# Replacements in an antibody Fv modelled against ribosomal protein bS16

The target was small ribosomal subunit protein bS16 from Magnetococcus marinus.

Target sequence: MAVCIRLARGGKKKKPVYSVVVADKRMARDGRFLEKLGQYIPMKEGGTFAINQERYAHWISQGAKPSETVGKLVAKQQNAAEA

Starting Fv, with heavy (HC) and light (LC) chains each numbered sequentially: VH: EVQLVESGGGLVQPGGSLRLSCAASGFTVSDYLMNWVRQAPGKGLEWVGEIISTFNGVTTHYAESVKGRFTISRDDSKNSLYLQMNSLKTEDTAVYYCARIPRIYYDEDDDEKKSDPWGQGTTVTVSS VL: DIVMTQTPLSLSVTPGQPASISCKSSQSLEDKFGGYGLNWVLQKPGQSPQRLIYESSFRYSGVPDRFSGSGSGTDFTLKISRVEAEDVGVYYCMQVLKRVTFGQGTKLEIK

Backbone model:
């Protein structure tokens, strides 16, 4: 499966907003994606990360490969929730 | 290094045909929305067309001024784009550029992947 | 098609002074990522176009920080805080939300 989970850049230079998207590598960088799972706003309150955990787990179970950054953000959020 | 190099330009008579090539290096062309853009002498930039990967192949779109006469294609094994130009007119005289112009930017792409190059161009002259 | 209108079409600037170029689109360029599909390119004399700004306000790597982009909706601006001799050329805005369209270009010259 050529499916990955990535951060798509948006917003403005001073207020970047990243969309957490599921994308197929066969789709060119033409603005299409399969699903939006959440967002990451690094400049808001020391970094705000929100993700639909159930949809994330579903795509992982289907073989989607998260980027290094997405993987770290999810792991960090899960560890904080258990503490 | 992310690069695009055009070739195949030349002098051709009205009604003739010409095939332009665009060789890419440093990235995979099928990962991106690729474009042909032209510039007539002393004029601004004019979009010619685009080629986009789909699940089952490619989709192309063209400016009305070239639709039916120009065809964009891609050879993934050579990491190259082509512009087949038929029924050429004098108003098709221009420098032709290929360009990588994405509509989505991923944070994980390194500086070279965010380069978004334009080629140096190849000149097409349509004259009697 | 989305029509892009640049003003001014020509600009003559004393070295070290600021420059500002306006670009208006016939419809909103807001994309599905909360940004704007508006890019700026520079064509220096005798050269091919080169990228400057993407998504309205983000500089490509290697672009000097005296270049800044701003704007939203249909109104966008490119600013050069202190014009240098190497900045001479024609500046184009282009929308990439849909099929690419360009502004008419703004020629920047040094007085």
């Amino acid at each position: 499966m050529a499916v990955c989970i990535r951060l798509a850049r948006g917003g403005k230079k001073k207020k970047p907003v990243y969309s957490v998207v599921v994308a197929d590598k066969r789709m060119a960088r033409d603005g299409r994606f399969l699903e939006k799972l959440g967002q990451y706003i690094p400049m808001k309150e020391g970094g705000t990360f929100a993700i639909n955990q159930e949809r994330y787990a579903h795509w992982i179970s289907q073989g989607a490969k998260p980027s290094e950054t997405v993987g770290k953000l999810v792991a960090k959020q899960q560890n904080a929730a258990e503490a | 290094e992310v690069q695009l190099v055009e070739s195949g330009g030349g002098l051709v008579q009205p009604g003739g045909s010409l095939r332009l090539s665009c060789a890419a290096s440093g990235f995979t062309v099928s990962d991106y929305l690729m474009n042909w853009v032209r510039q007539a002498p002393g004029k601004g930039l004019e979009w010619v067309g685009e080629i986009i990967s789909t699940f089952n192949g490619v989709t192309t779109h063209y400016a009305e001024s070239v639709k039916g006469r120009f065809t964009i294609s891609r050879d993934d094994s050579k990491n190259s784009l082509y512009l087949q130009m038929n029924s050429l007119k004098t108003e098709d005289t221009a420098v032709y550029y290929c360009a990588r112009i994405p509509r989505i930017y991923y944070d994980e792409d390194d500086d070279e992947k965010k380069s978004d190059p334009w080629g140096q161009g190849t000149t097409v002259t349509v004259s009697s | 098609d989305i029509v892009m209108t640049q003003t001014p079409l020509s600009l003559s600037v004393t070295p070290g002074q600021p420059a500002s170029i306006s670009c208006k689109s016939s419809q909103s360029l807001e994309d599905k990522f909360g940004g704007y599909g508006l890019n700026w390119v520079l064509q220096k004399p005798g050269q091919s176009p080169q990228r400057l700004i993407y998504e309205s306000s983000f500089r490509y790597s290697g672009v000097p920080d005296r270049f800044s982009g701003s704007g939203s909706g249909t109104d966008f601006t490119l600013k050069i805080s202190r014009v240098e001799a190497e900045d001479v050329g024609v500046y184009y805005c282009m929308q990439v939300l849909k099929r690419v369209t360009f502004g008419q270009g703004t020629k920047l010259e040094i007085k």

Nothing was measured: all structures and effects on binding were computational predictions.

## HC I104V

The HC I104V variant was predicted to bind far worse than the starting design and was dropped. The isoleucine had rested against target A8, R29 and G31. Losing a methyl group may have weakened that fit in this background, but no reliable complex emerged to show it.

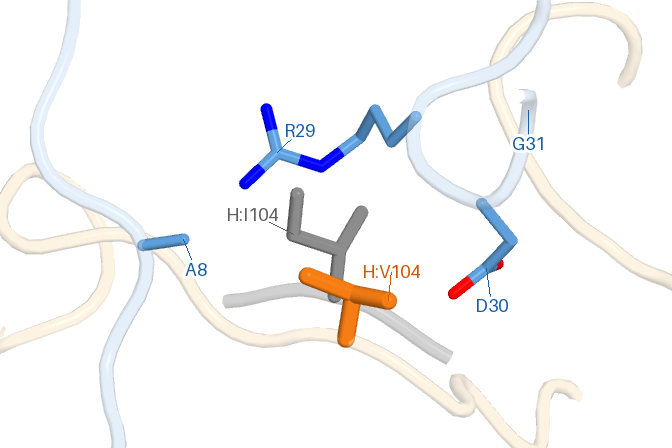
HC I104V (old side chain gray, new orange) beside target A8 and R29–G31 (blue). Throughout, dashed lines are the polar contacts of just the one model drawn; the description keeps to bonds found in a majority of the models.

## HC Y32W and HC R103W

Together, HC Y32W and HC R103W were predicted to bind far worse, and neither was kept. HC Y32 had touched target R29, while HC R103 had hydrogen-bonded to the R29 backbone and contacted target D30. The bulky tryptophans may have crowded this loop, although the pose was uncertain and neither could be blamed individually.

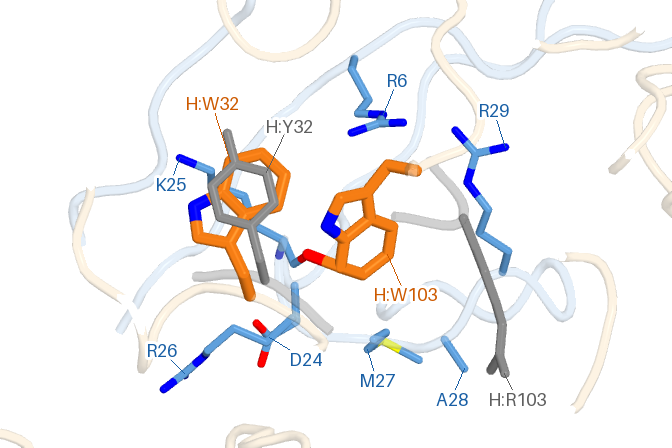
HC Y32W and R103W near target R6 and D24–R29, with the old binder overlaid on the new pose.

## LC S57D

With LC S57D, the Fv was predicted to bind about as well as before, so serine stayed. Both residues hydrogen-bonded to the backbone of target K13. The added negative charge formed no salt bridge with the nearby lysines, perhaps explaining the lack of benefit.

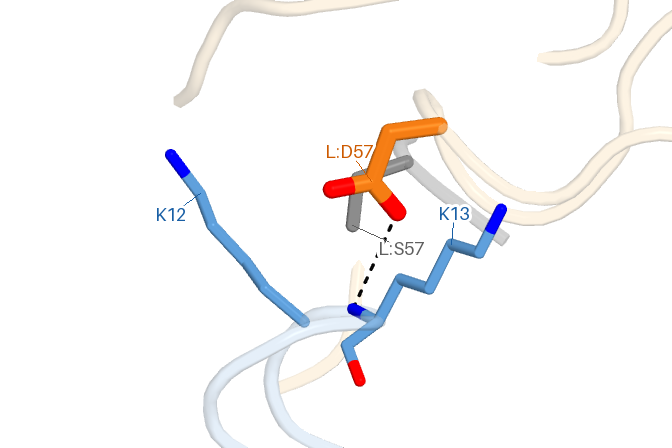
LC S57D beside target K12 and K13.

## LC F58Y

LC F58Y was predicted to bind worse and was set aside. The phenylalanine had lain against target R9, G11, K12, K13 and P16. The variant could not be placed reliably, leaving the cost of the added hydroxyl unexplained.

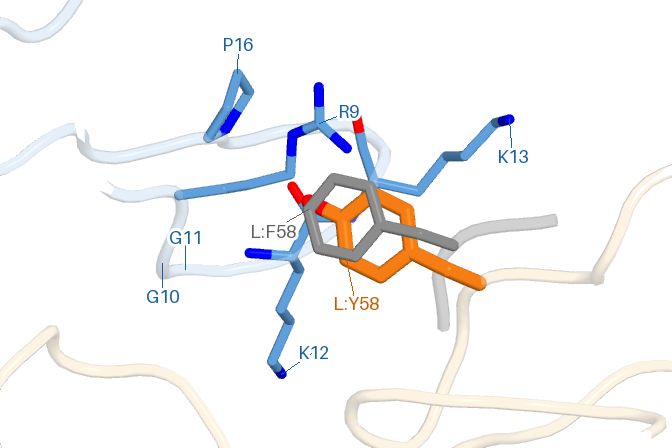
LC F58Y beside target R9–K13 and P16.

## LC K32S

The Fv carrying LC K32S was predicted to bind far worse, and lysine was retained. It had hydrogen-bonded to the backbone of target G31 and leaned on target F33. The starting design may have depended on that reach, though the variant's binding mode was unresolved.

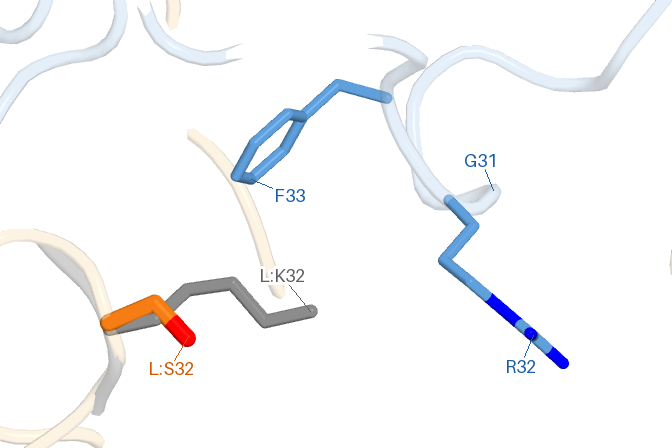
LC K32S beside target G31, R32 and F33.

## HC I104V and HC D107E

Combining HC I104V with HC D107E gave a variant that was predicted to bind better, and it became the best design so far. Valine preserved the isoleucine's contacts. Glutamate kept the backbone hydrogen bond to target L7 and the packing with L7 and Y18. It gave up a salt bridge to target R9 and a hydrogen bond to Y18, but reached and hydrogen-bonded to target T69. Since HC I104V alone had fared badly, the longer side chain at HC 107 probably drove the gain.

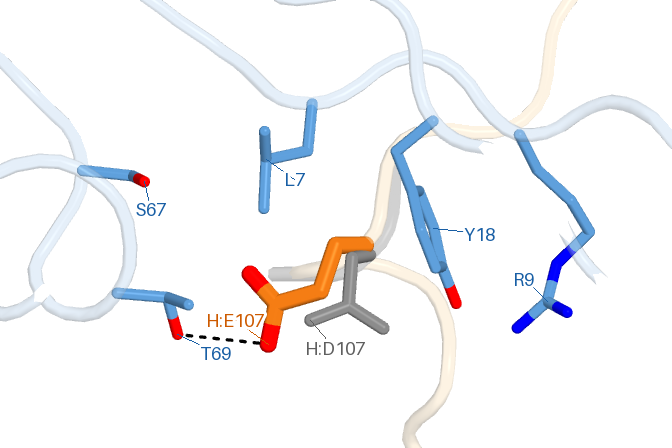
HC D107E among target L7, R9, Y18, S67 and T69.

## HC S53T and HC Y105K

The variant with HC S53T and HC Y105K was predicted to bind worse than the best design so far and was discarded. Threonine touched target R26 but lacked the serine's backbone hydrogen bond to target R32. Lysine kept the backbone bond to target R9, yet lay against that arginine, where like charges may have repelled. HC D31 also lost its hydrogen bonding to target R29. The effects of the two replacements could not be separated.

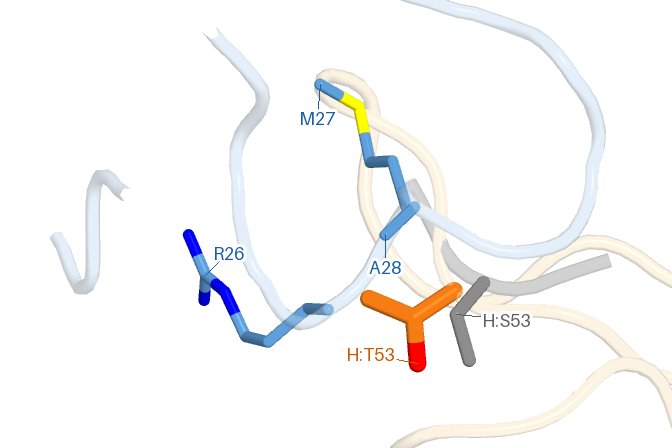
HC S53T beside target R26, M27 and A28.

## LC K32S with HC V104 and E107 in place

In this background, LC K32S was predicted to bind about equally well and was not adopted. The lysine's contacts with target G31 and F33 gave way to a backbone hydrogen bond to target K36, while HC Y32, I52 and P102 gained contacts around target A28 and R29. The need for lysine apparently depended on the rest of the interface.

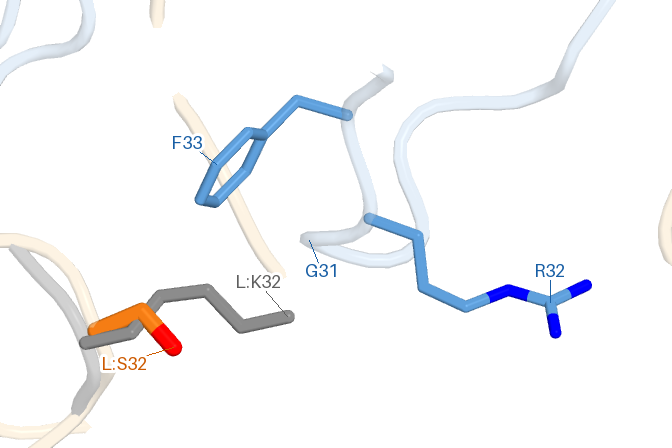
LC K32S near target G31–F33.

## HC F55W and HC E107M

HC F55W together with HC E107M was predicted to bind better, and both were carried forward. Tryptophan stayed against target M1 and M27 and exchanged D24 for L34. Methionine retained the backbone bond to target L7 and the packing with L7 and Y18, but met Y40 instead of T69. A flexible, nonpolar chain plausibly suited this leucine and tyrosine patch, although neither replacement was tested alone.

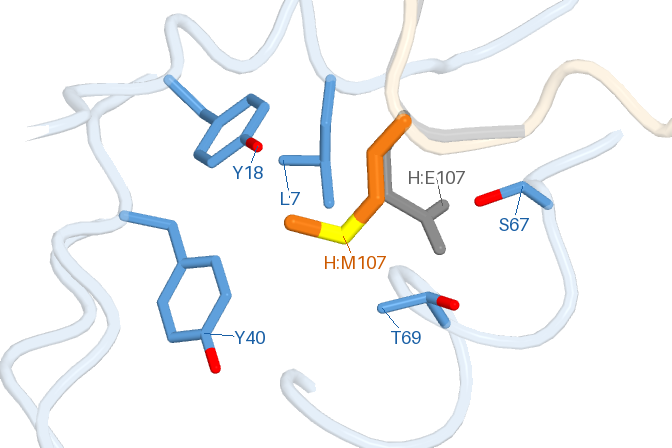
HC E107M among target L7, Y18, Y40, S67 and T69.

## HC Y106I and LC G34Q

A variant pairing HC Y106I with LC G34Q was predicted to bind far worse and was rejected. The tyrosine had spanned target R6–A8, A28 and R29 and hydrogen-bonded to the A28 backbone; the glycine had paired with the backbone of target G11. No dependable pose remained, so losing the ring and crowding the glycine site were both possible causes.

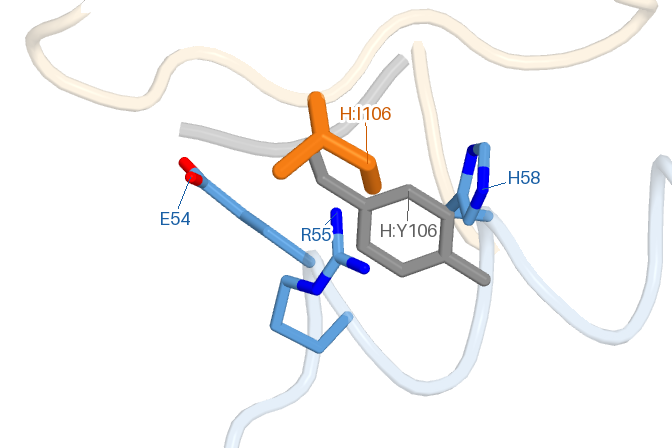
HC Y106I near target E54, R55 and H58, with the old binder overlaid on the new pose.

## HC Y105Q

HC Y105Q left predicted binding essentially unchanged and was not kept. Glutamine made the same backbone-to-backbone hydrogen bond with target R9 as tyrosine, suggesting that this position contributed mainly through its main chain.

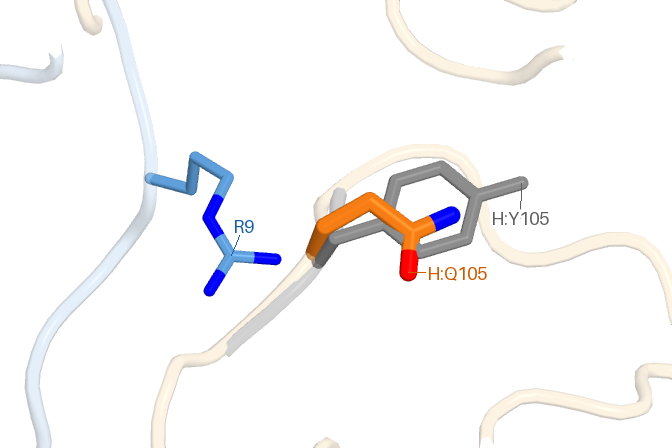
HC Y105Q beside target R9.

## HC I52S and LC F58Y

With HC I52S and LC F58Y, the Fv was predicted to bind worse, and both were dropped. The isoleucine had touched target D30, whereas serine found no stable partner. Tyrosine maintained the ring's contacts with target R9, K12 and K13 and added hydrogen bonds to the G10 and K12 backbones. Lost packing at HC 52 may have mattered, but LC F58Y had also been unfavorable alone.

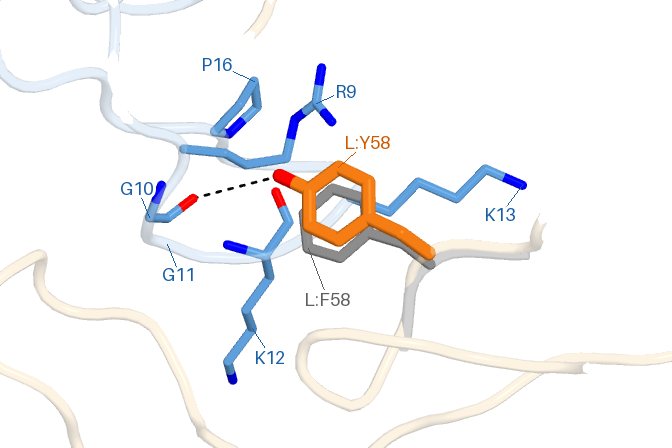
LC F58Y near target R9–K13 and P16.

## HC W55L

The single replacement HC W55L was predicted to bind better and gave the best design so far. Leucine kept contact with target M27, released M1 and L34, and picked up D24. Nearby, HC I52 met target A28 and HC S53 formed a backbone hydrogen bond with it, although HC R103 and V104 lost theirs with target R29. The smaller side chain may have let CDR-H2 settle closer to the target.

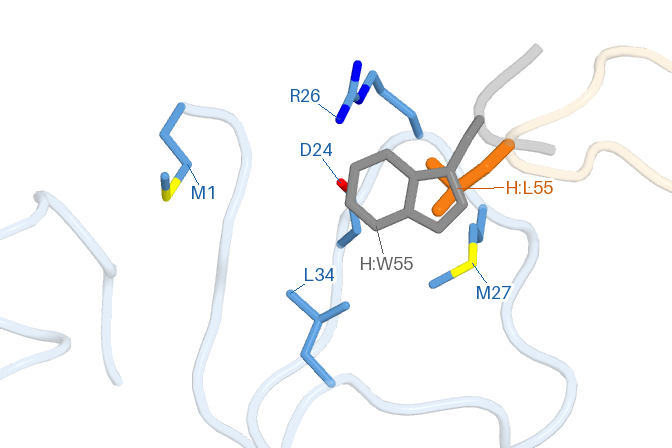
HC W55L among target M1, D24, R26, M27 and L34.

## LC G35T and LC F58Q

LC G35T combined with LC F58Q was predicted to bind far worse and was not retained. Threonine pressed against target G10, which glycine had only grazed. Glutamine hydrogen-bonded to target R9 but lost the ring's contacts with K12 and K13, and HC I52 and S53 lost theirs with target A28. Removing an aromatic surface from the lysines' aliphatic stems was a plausible cause, though the threonine could have contributed.

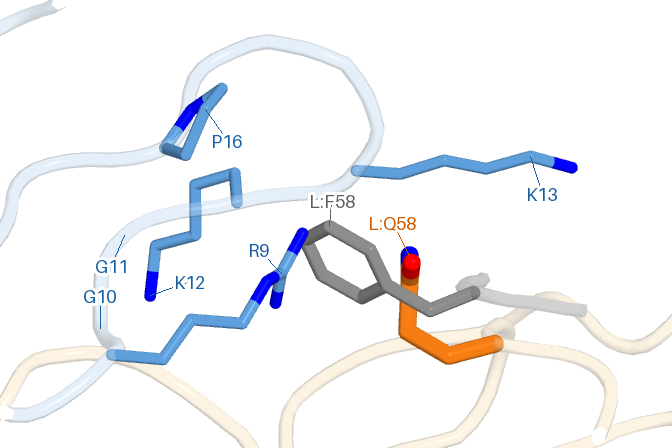
LC F58Q beside target R9–K13 and P16.

## HC S53T and LC F58Y

The HC S53T and LC F58Y variant was predicted to bind much like the best design so far, which stayed in place. Threonine kept the backbone bond to target A28 but lost that to R32. Tyrosine preserved the ring's packing and added hydrogen bonds to the backbones of target K12 and K13. Gains and losses may have cancelled.

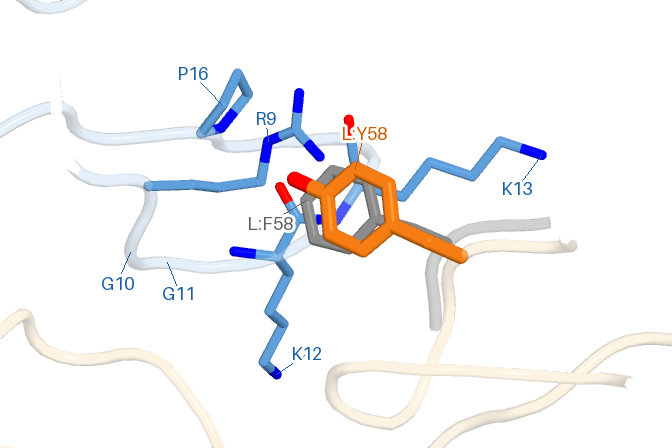
LC F58Y alongside target R9–K13 and P16.

## HC Y106E

HC Y106E was predicted to bind far worse, so tyrosine remained. Its ring had covered target R6, L7, A8 and R29, and the variant yielded no trustworthy pose. Despite the neighboring arginines, negative charge did not appear to substitute for a broad aromatic surface, consistent with the variant containing HC Y106I.

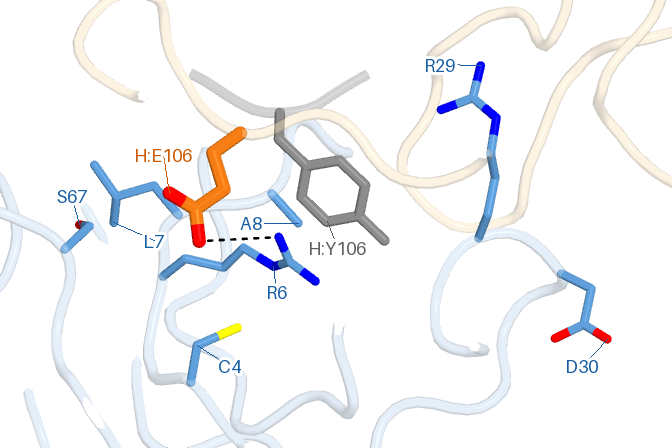
HC Y106E near target R6–A8, R29 and D30.

## HC L55F and LC K32Q

Introduced together, HC L55F and LC K32Q were predicted to bind worse and were discarded. Phenylalanine added target R26 and L34 to the leucine's contacts, and glutamine still touched target F33. However, HC S53 and T54 lost their contacts with target R32. The larger ring may have displaced CDR-H2, although its effect was not isolated.

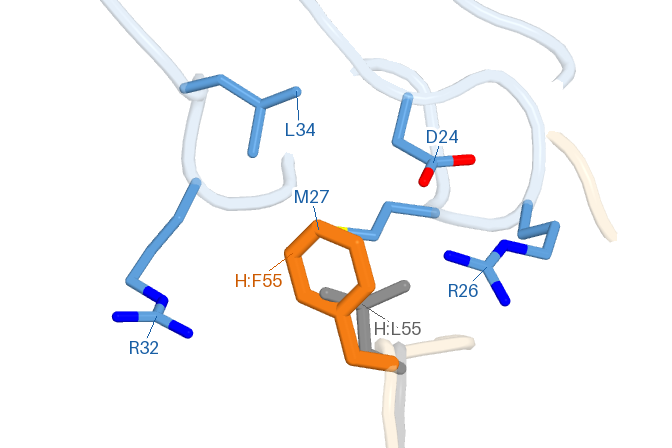
HC L55F among target D24, R26, M27, R32 and L34.

## HC M107F

The HC M107F variant was predicted to bind worse, and methionine was kept. Phenylalanine preserved the interactions with target L7 and Y18 but touched T69 in place of Y40, while CDR-H2 lost contacts with target A28 and R32. The rigid ring perhaps fitted this patch less readily than a flexible chain.

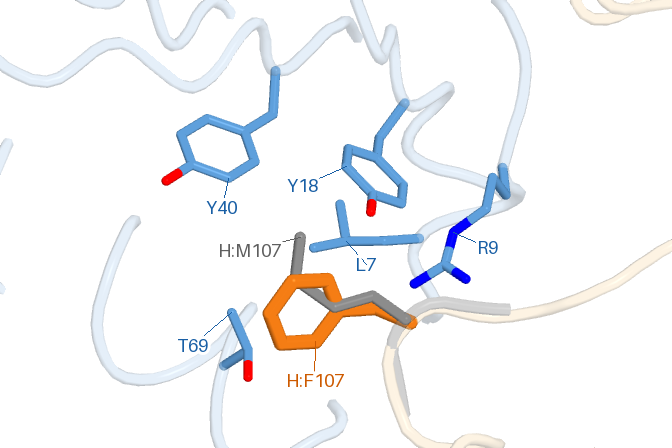
HC M107F among target L7, R9, Y18, Y40 and T69.

## The final design: HC F55L, I104V and D107M

The overall best design carried these three replacements with an unchanged LC. It was predicted to bind far better than the start, with a confidently modelled interface.

Final sequence: VH: EVQLVESGGGLVQPGGSLRLSCAASGFTVSDYLMNWVRQAPGKGLEWVGEIISTLNGVTTHYAESVKGRFTISRDDSKNSLYLQMNSLKTEDTAVYYCARIPRVYYMEDDDEKKSDPWGQGTTVTVSS VL: DIVMTQTPLSLSVTPGQPASISCKSSQSLEDKFGGYGLNWVLQKPGQSPQRLIYESSFRYSGVPDRFSGSGSGTDFTLKISRVEAEDVGVYYCMQVLKRVTFGQGTKLEIK

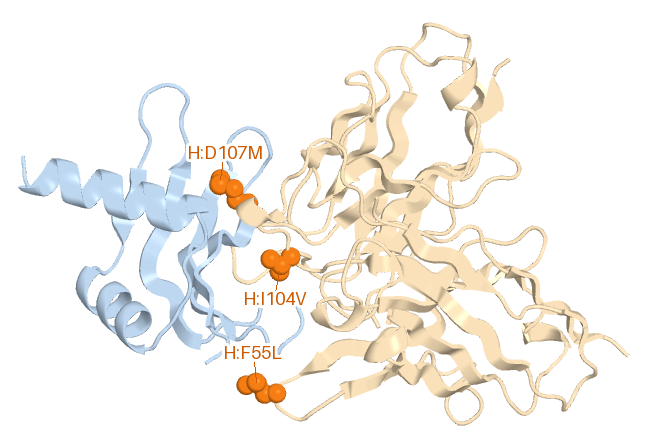
The final complex, with the target pale blue, the binder pale orange and the changed side chains as orange spheres.

## What the predictions favored

The predictions favored a CDR-H3 whose backbone paired with target R9 and L7 through HC 105 and 107. Between them, HC 106 did best as tyrosine. HC 107 suited a long, flexible side chain, with methionine reaching target L7, Y18 and Y40, whereas HC 105 accepted tyrosine or glutamine. HC D109 and D110 formed salt bridges with target R29 and R9, though neither was varied.

On the flanks, the models preferred leucine over tryptophan at HC 55, against target D24 and M27, with HC I52 and S53 holding target A28. LC 58 appeared to need an aromatic ring against target R9, K12 and K13, and tyrosine offered no evident advantage over phenylalanine.

The predictions argued against removing the rings at HC 106 or LC 58, placing phenylalanine at HC 107, or putting tryptophans at both HC 32 and 103. Shortening HC I104 or LC K32 was tolerated only alongside other changes, and adding an acid near this target's basic residues was not enough to improve predicted binding.